Client: The target is an endonuclease domain-containing protein from Chitinophagaceae, and the binder is a nanobody.

Target sequence: MEAPKKRHGYYHASASQFVGRLSFAQQHRQGPTKAERALWQKLKGNKICGCAFRRQFIIDRYIVDFVCLDRRLIIEVDGDYHLTLEQMERDKERADDLEALGFRVIRFRNEEVLQRMHQVLQVITKHLLNPHTPQS

Starting nanobody: QVQLVESGGGLVQAGGSLRLSCVVSGSISSTYVMGWYRQAPGKQRELVAAIFSDGDTYYVDSVKGRFTISKDNAKKTVYLQMNSLKPEDTADYFCNLLDLSRDIPSVWGQGTQVTVSS

Folding the sequences together gives this model.
């Protein structure tokens, strides 16, 4: 199995694809949400289990909110979105693709992060220590 | 300020048992994780077992079924019961506290040596 190409802020994508995706993402980026900023303050600096998190990181064709490459953990912070059938299928395809690359994807709602941060961090820590921890 | 004091290490024959204790002084939040790590000479410090404030536990594969982590909230103490000890368990054992409610670095104890003779 080949090691991830983490040095360029992407995984399983070519350098030219990375540059194109980075440029497009930067042009259309709305900026991180309040919840994303709050969670980043807790994750940055290897503060949780010594794990290095990256944010807005490109994996395959997706931009993920947060990832720890060494532990193969992706964290998504979702706002309020409508659960249409199309949206649910796209979310499932995204999760399936990322899981096929060996990542576990866990999700939190904005309000969970903003109102119950320590519970969010506890769940994250359990997944970092035991990659087979069931998603609550 | 929070401090951790380990005790219970020593010399034991293979197959024997030891119980490590980690006493927490100072205040800790309601949401935390405490763990035991070990470091053998020339090796990196590695996690052995962890216990969360809600009681959930984690063990590395090499110690599952032999080691048990537990806590006594009244005594502010975390224990590591080490059974069926092997020479490869020989290491310095360190207690660690990560307070998930505060934005501070984790706290380490000074360590206690465990030596398992063959």
């Amino acid at each position: 199995m080949e090691a991830p190409k983490k040095r360029h802020g992407y995984y399983h994508a070519s350098a030219s694809q990375f540059v194109g995706r980075l440029s497009f993402a930067q042009q259309h980026r709305q900026g991180p949400t309040k919840a994303e900023r709050a969670l980043w303050q807790k994750l940055k600096g290897n503060k949780i289990c010594g794990c290095a998190f990256r944010r807005q990181f490109i994996i395959d064709r997706y931009i993920v909110d947060f990832v720890c490459l060494d532990r193969r953990l992706i964290i998504e912070v979702d706002g309020d979105y409508h659960l249409t059938l199309e949206q649910m299928e796209r979310d499932k395809e995204r999760a399936d693709d990322l899981e096929a690359l060996g990542f576990r994807v866990i999700r939190f709602r904005n309000e969970e992060v903003l109102q119950r941060m320590h519970q969010v961090l506890q769940v994250i820590t359990k997944h970092l220590l035991n990659p087979h921890t069931p998603q609550s | 300020q929070v401090q951790l004091v380990e005790s219970g290490g020593g010399l034991v024959q293979a197959g024997g048992s030891l119980r490590l204790s980690c006493v927490v002084s100072g205040s800790i939040s309601s949401t935390y994780v405490m763990g035991w790590y070990r470091q053998a000479p020339g090796k990196q410090r590695e996690l052995v077992a962890a216990i969360f404030s809600d009681g959930d536990t984690y063990y590395v594969d090499s110690v599952k079924g032999r080691f048990t982590i537990s806590k006594d909230n009244a005594k502010k103490t975390v224990y590591l019961q080490m059974n069926s000890l092997k020479p490869e368990d020989t290491a310095d054992y360190f207690c660690n506290l990560l307070d998930l409610s505060r934005d501070i670095p984790s706290v380490w104890g000074q360590g206690t040596q465990v030596t398992v003779s063959s």

How does it sit?

Consultant: Both the structures and the verdicts on binding come from prediction, not measurement. Numbering is sequential along each chain, with no antibody scheme.

The nanobody lies along a target helix and neighbouring loops. In CDR1, Thr31 touches target His118 and Gln122. In CDR2, Phe52 covers target Gln122, Thr125, Lys126 and Leu129. Ser53 and Asp54 hydrogen-bond to that Gln122, while Asp54 and Asp56 form salt bridges with Lys126. The binder's Tyr58 and framework Leu47 meet target Leu129. In CDR3, Leu98 rests on target Ile48, Leu100 on Leu121 and Gln122, and Asp103 pairs with target Lys47.

Client: What happens with D54K and D103S?

Consultant: Predicted binding is far weaker, and the mutant has no reliable placement. Both aspartates pair with target lysines in the starting design. Serine cannot form a salt bridge, and Lys54 would probably repel target Lys126, so either could be responsible.

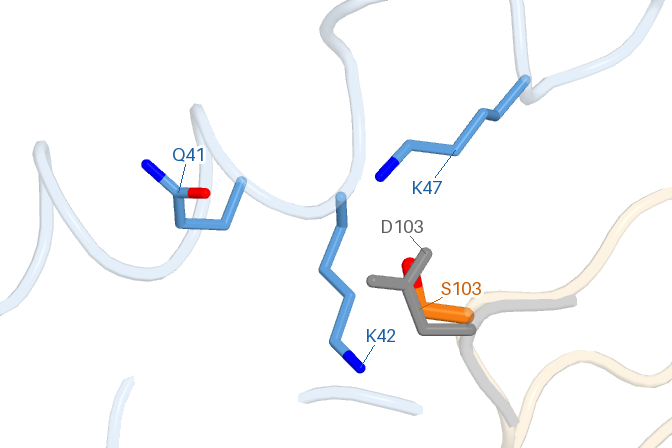
D103S laid onto the earlier pose near target Lys42 and Lys47, with the old side chain gray, the new one orange and target residues blue. Here and below, any dashes link polar atoms that lie close in one sampled model; some don't hold up in repeat predictions, and the text doesn't count them.

Client: And S53G with S101Q?

Consultant: Predicted binding is stronger, making this the incumbent, the design to build on. Ser101 only grazes target His118, whereas the longer glutamine lies against it. That may outweigh the loss of Ser53's hydrogen bond to target Gln122 and of binder Leu47's contact, although glycine could also help by freeing the CDR2 backbone.

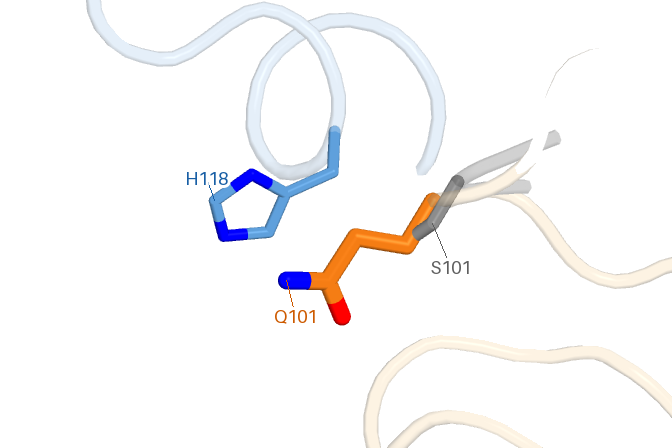
S101Q beside target His118.

Client: What about D54E and Q101Y on that incumbent?

Consultant: Predicted binding is greatly reduced. Glu54 keeps the salt bridge to target Lys126 but loses the hydrogen bond to Gln122, which binder Thr31 also leaves. Tyr101 still meets target His118. Perhaps glutamate is too long for this spot, but the tyrosine's bulk may matter too.

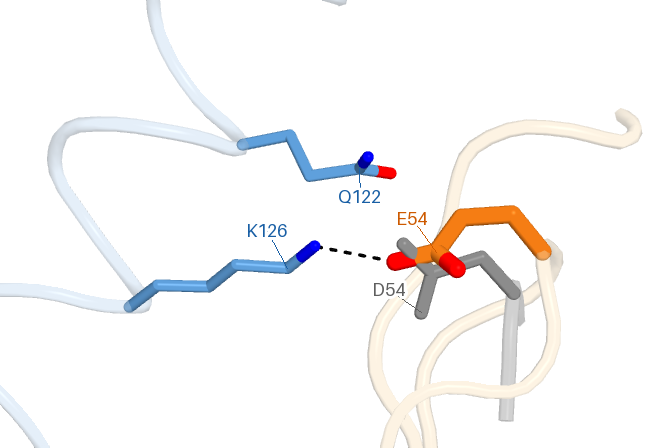
D54E with target Gln122 and Lys126.

Client: How do Y58L and Q101H fare?

Consultant: Much weaker predicted binding. Leu58 retains contact with target Leu129 and Asn130 but cannot make tyrosine's hydrogen bond to the Leu129 backbone, and binder Phe52 shifts from Leu129 toward Gln122. Yet His101 adds a hydrogen bond to target His118, and binder Val33 and Leu47 gain contacts, so the contacts don't explain so large a drop.

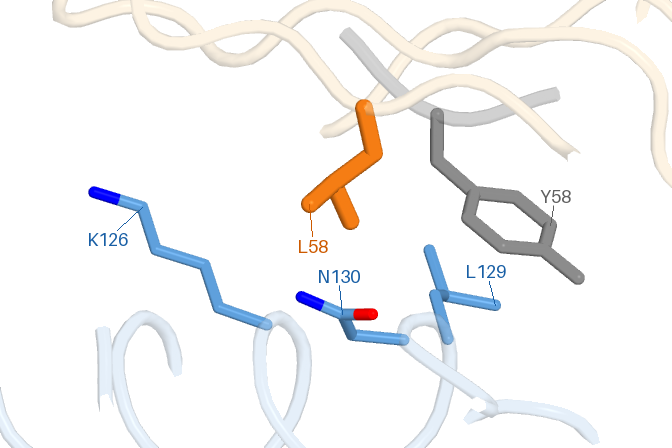
Y58L near target Lys126, Leu129 and Asn130.

Client: Suppose we take Q101S and P105Q, both in CDR3?

Consultant: Predicted binding is reduced. Restoring serine nearly removes the contact with target His118. Position 105 stays clear of the target, but losing proline may loosen the loop: binder Arg102 and Ile104 now reach target Lys42, and Ile104 also meets Lys47. The result fits a useful Gln101 without isolating it.

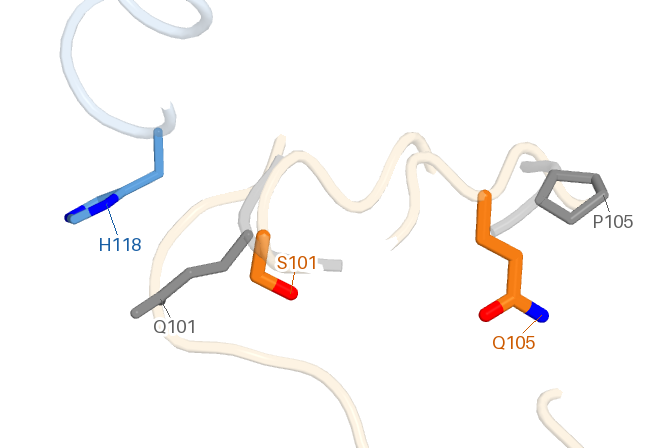
Q101S and P105Q, with target His118.

Client: What do Y59R and L98F do?

Consultant: They leave predicted binding far weaker, with no dependable model of the complex. Tyr59 has no steady contact in the incumbent, while Leu98 rests on target Ile48. A rigid phenyl ring may crowd that loop, or arginine may disturb CDR2 indirectly.

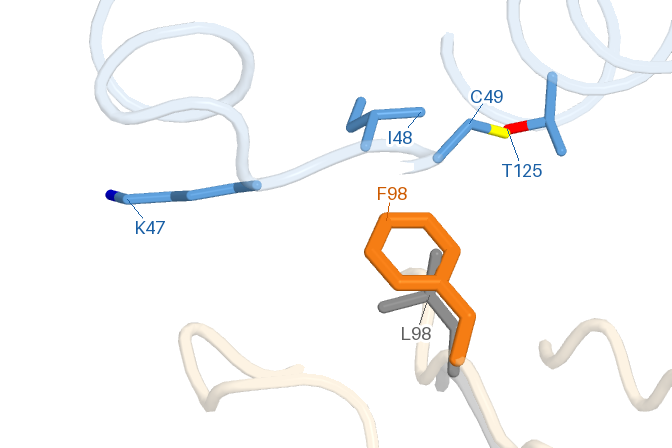
L98F near target Lys47, Ile48, Cys49 and Thr125.

Client: And the pair F52H and L100I?

Consultant: Predicted binding is sharply reduced, and the pose becomes uncertain. Both positions lie on the target helix, Phe52 over Thr125, Lys126 and Leu129, and Leu100 over Leu121 and Gln122. Histidine is smaller and more polar than phenylalanine, and isoleucine branches nearer the backbone than leucine. Either might spoil the fit.

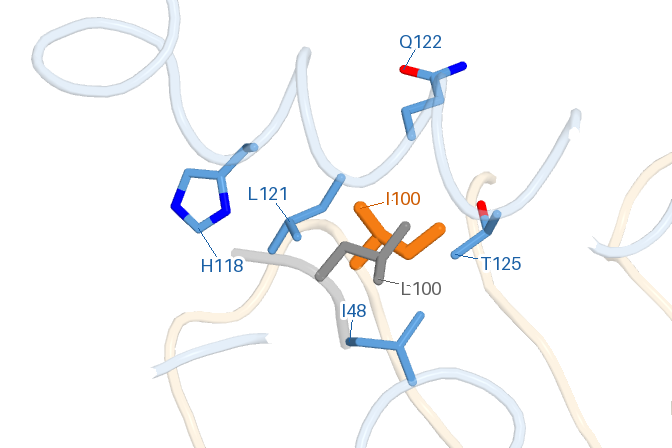
L100I among target Ile48, His118, Leu121, Gln122 and Thr125.

Client: What about two serines, L100S and Q101S?

Consultant: Predicted binding is far weaker, and no convincing arrangement emerges. These neighbours together cover target His118, Leu121 and Gln122. Shortening both probably leaves that stretch bare and removes the hydrophobic contact between leucines.

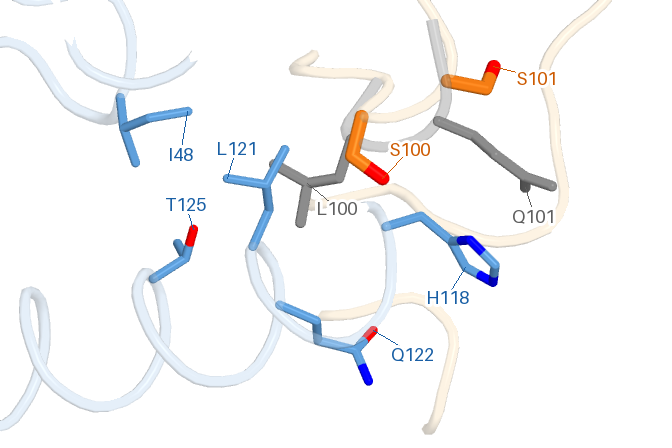
L100S and Q101S laid onto the earlier pose, facing target His118, Leu121 and Gln122.

Client: How does the mutant with F52M and D103N compare?

Consultant: Its predicted binding is weaker. Met52 keeps target Thr125 and Lys126 but trades Leu129 for Gln122, and binder Tyr58 loses its hydrogen bond. Asn103 hydrogen-bonds to target Lys42, which the incumbent's aspartate only brushes, and binder Val33 reaches Thr125. Those gains may not repay the loss of a flat ring or of a negative charge near lysines.

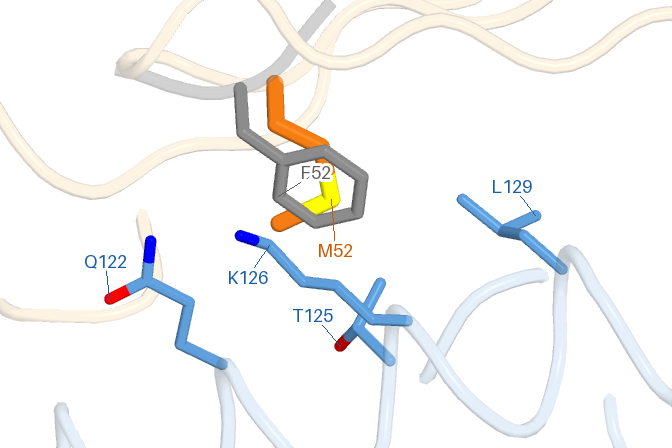
F52M against target Gln122, Thr125, Lys126 and Leu129.

Client: What comes of D54S and Q101R?

Consultant: A large reduction in predicted binding, with no trustworthy pose. Serine removes the charge that pairs with target Lys126, and may be too short to reach Gln122. Arginine brings bulk and positive charge toward target His118 on an already lysine-rich surface. Their effects cannot be separated.

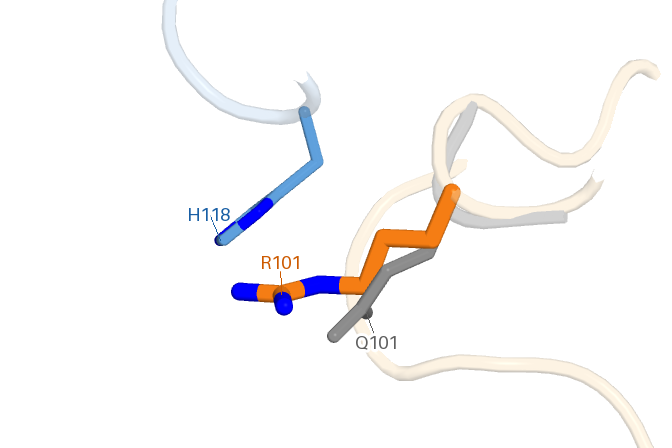
Q101R laid onto the earlier pose beside target His118.

Client: And Y58I with L98Q?

Consultant: Predicted binding is improved, and this mutant becomes the incumbent. Gln98 keeps the contact with target Ile48 and adds hydrogen bonds to the backbone of Lys47 and Cys49. An amide suits a loop's exposed backbone, which leucine cannot hydrogen-bond to.

Ile58 gives up tyrosine's hydrogen bond and target Asn130, settling against Lys126 and Leu129. Binder Leu47 returns to Leu129 as Phe52 shifts toward Gln122. The glutamine is a plausible source of the gain, but is not tested alone.

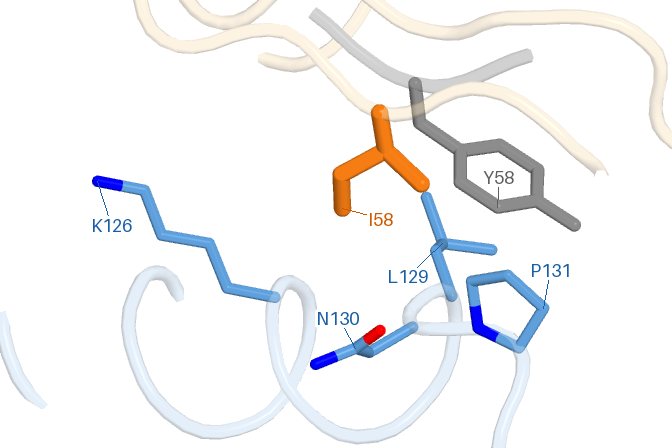
Y58I near target Lys126, Leu129, Asn130 and Pro131.

Client: From there, what about A50V and D56N in CDR2?

Consultant: Predicted binding is much weaker. Val50 makes fuller contact with target Leu129 than alanine does, but neutral Asn56 no longer holds Lys126, and binder Asp54 loses its salt bridge too. The likely cost is that undone charge pairing, though the valine could be displacing the loop.

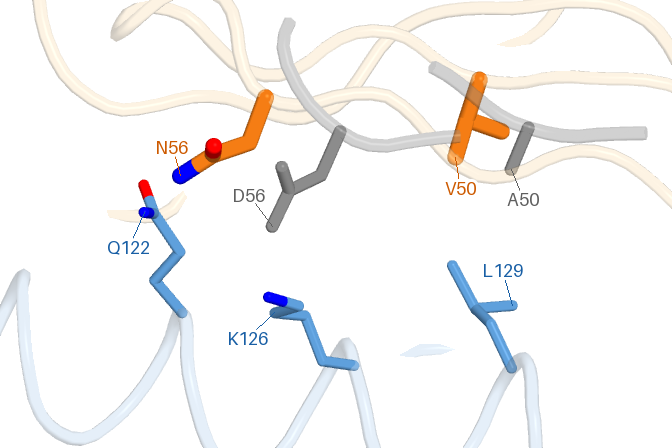
D56N and A50V with target Gln122, Lys126 and Leu129.

Client: How about F52S and I58D?

Consultant: Predicted binding is heavily reduced, and the nanobody finds no settled position. Serine strips away the ring covering target Gln122, Thr125 and Lys126, while aspartate puts a charge against hydrophobic Leu129. Any attraction to Lys126 apparently fails to make up for the lost nonpolar surface.

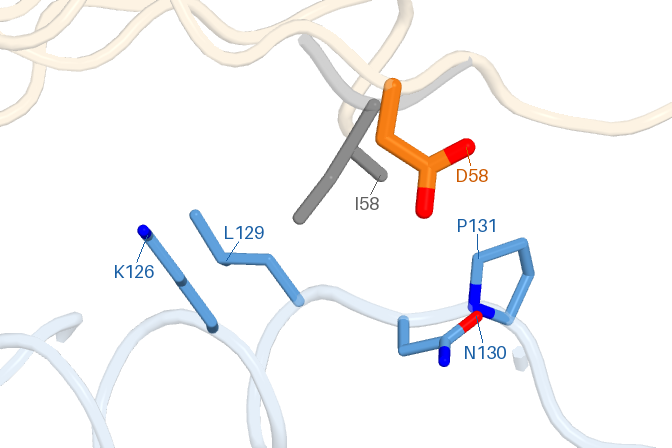
I58D laid onto the earlier pose near target Lys126, Leu129, Asn130 and Pro131.

Client: And F52Y with D56L?

Consultant: Far weaker predicted binding, without a credible pose. Leucine cannot replace Asp56's salt bridge to target Lys126. Tyrosine keeps a ring at 52 but adds a hydroxyl that may not fit against the helix. This pair doesn't show whether tyrosine alone would be tolerated.

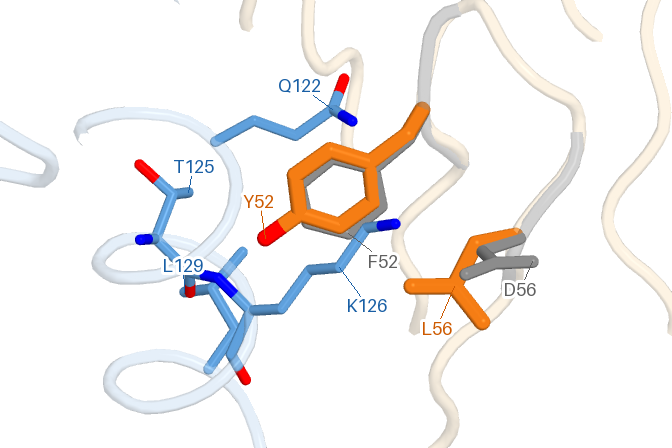
F52Y and D56L laid onto the earlier pose, with target Gln122, Thr125, Lys126 and Leu129.

Client: What do T31Y and F52W give?

Consultant: Stronger predicted binding, so both enter the incumbent. Tyr31 keeps threonine's contacts with target His118 and Gln122 and extends to a hydrogen bond with Gln119. Trp52 leaves target Gln122, spans Thr125, Lys126 and Leu129, and hydrogen-bonds to Thr125, which binder Leu100 now touches too. Each ring offers broad surface plus a polar group, so both may contribute.

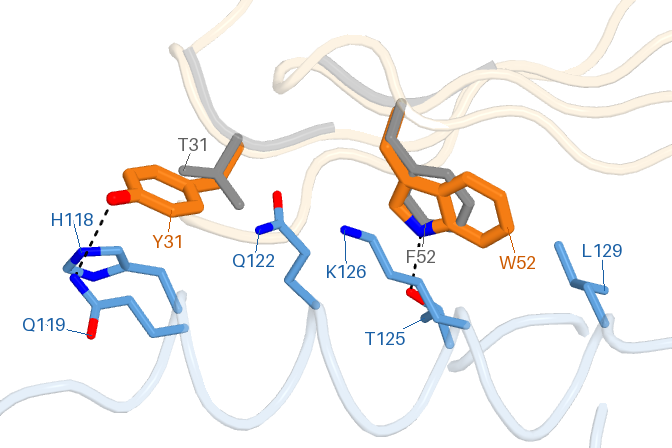
F52W and T31Y along target His118, Gln119, Gln122, Thr125, Lys126 and Leu129.

Client: What follows from Y31L and L100V?

Consultant: Predicted binding is essentially unchanged, and the incumbent stays. Leu31 loses target Gln119, Val100 loses Thr125, and binder Asp54 loses its hydrogen bond to Gln122. Meanwhile the backbone of binder Tyr32 bonds to that glutamine, and Val33 reaches target Leu129. These gains may offset the losses, and the Gln119 contact looks dispensable.

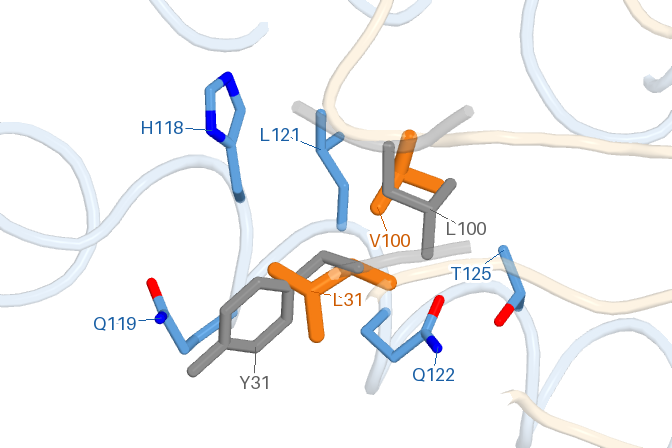
L100V and Y31L with target His118, Gln119, Leu121, Gln122 and Thr125.

Client: And A50L with Q101D?

Consultant: Predicted binding is greatly reduced. Leu50 presses on target Leu129 and Asp101 still meets His118, but binder Tyr31 loses its packing against Gln119 and Gln122, and Val33 moves from Thr125 to Leu129. The bulkier leucine may tilt the nanobody, or the new charge may be poorly accommodated.

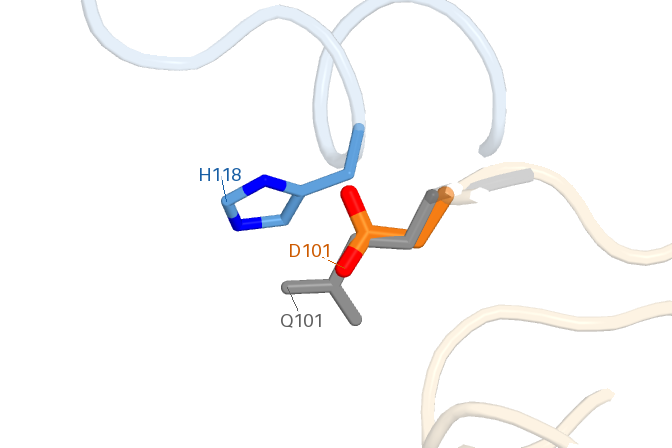
Q101D beside target His118.

Client: What about W52L and D56E?

Consultant: Predicted binding is far weaker. Glu56 preserves the salt bridge to target Lys126. Leu52 touches target Gln122 and Lys126 but abandons Leu129 and Thr125, hydrogen bond included. Binder Tyr31 and Leu100 also lose some packing, though Ile58 gains target Asn130. The missing indole ring is the likelier cause, but glutamate's extra length may contribute.

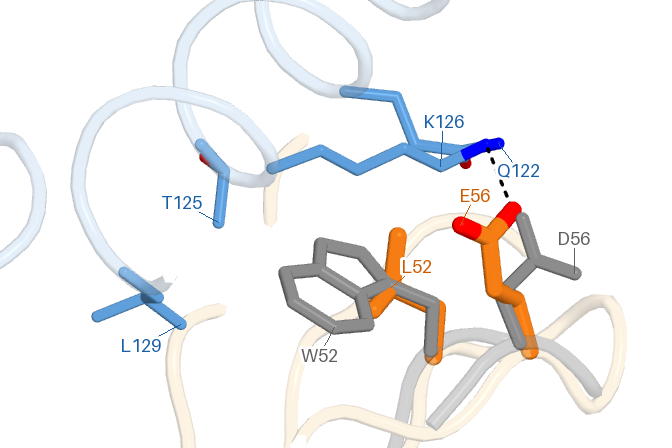
W52L and D56E near target Gln122, Thr125, Lys126 and Leu129.

Client: Which design is best overall?

Consultant: The one carrying T31Y, F52W, S53G, Y58I, L98Q and S101Q. Its predicted binding is far stronger than the starting design's, and its interface is modelled with confidence.

Final sequence: QVQLVESGGGLVQAGGSLRLSCVVSGSISSYYVMGWYRQAPGKQRELVAAIWGDGDTIYVDSVKGRFTISKDNAKKTVYLQMNSLKPEDTADYFCNLQDLQRDIPSVWGQGTQVTVSS

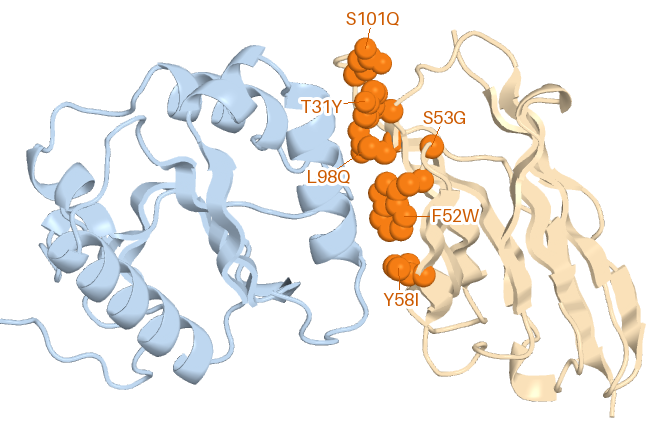
The whole final complex, with the target pale blue, the binder pale orange and side chains that differ from the start as orange spheres.

Client: So what does this target want from a binder?

Consultant: The predictions favor covering the target helix from His118 to Leu129 while gripping the loop from Lys47 to Cys49. Substitutions come in pairs, so each preference is an inference.

On the helix, they favor a large aromatic at binder 52, with tryptophan spanning target Thr125 to Leu129, and aspartates at 54 and 56 for Lys126. Binder Ile58 suits target Leu129, leucine or valine at 100 suits Leu121, and tyrosine or leucine at 31 joins Gln101 at His118. For the target loop, they favor binder Gln98 bonding to the backbone, with Asp103 near Lys47.

They disfavor removing or reversing the charges facing target Lys126, replacing binder 52 with something smaller, putting serine at 100 or a charge at 58 or 101, and enlarging Ala50, even though that adds contact.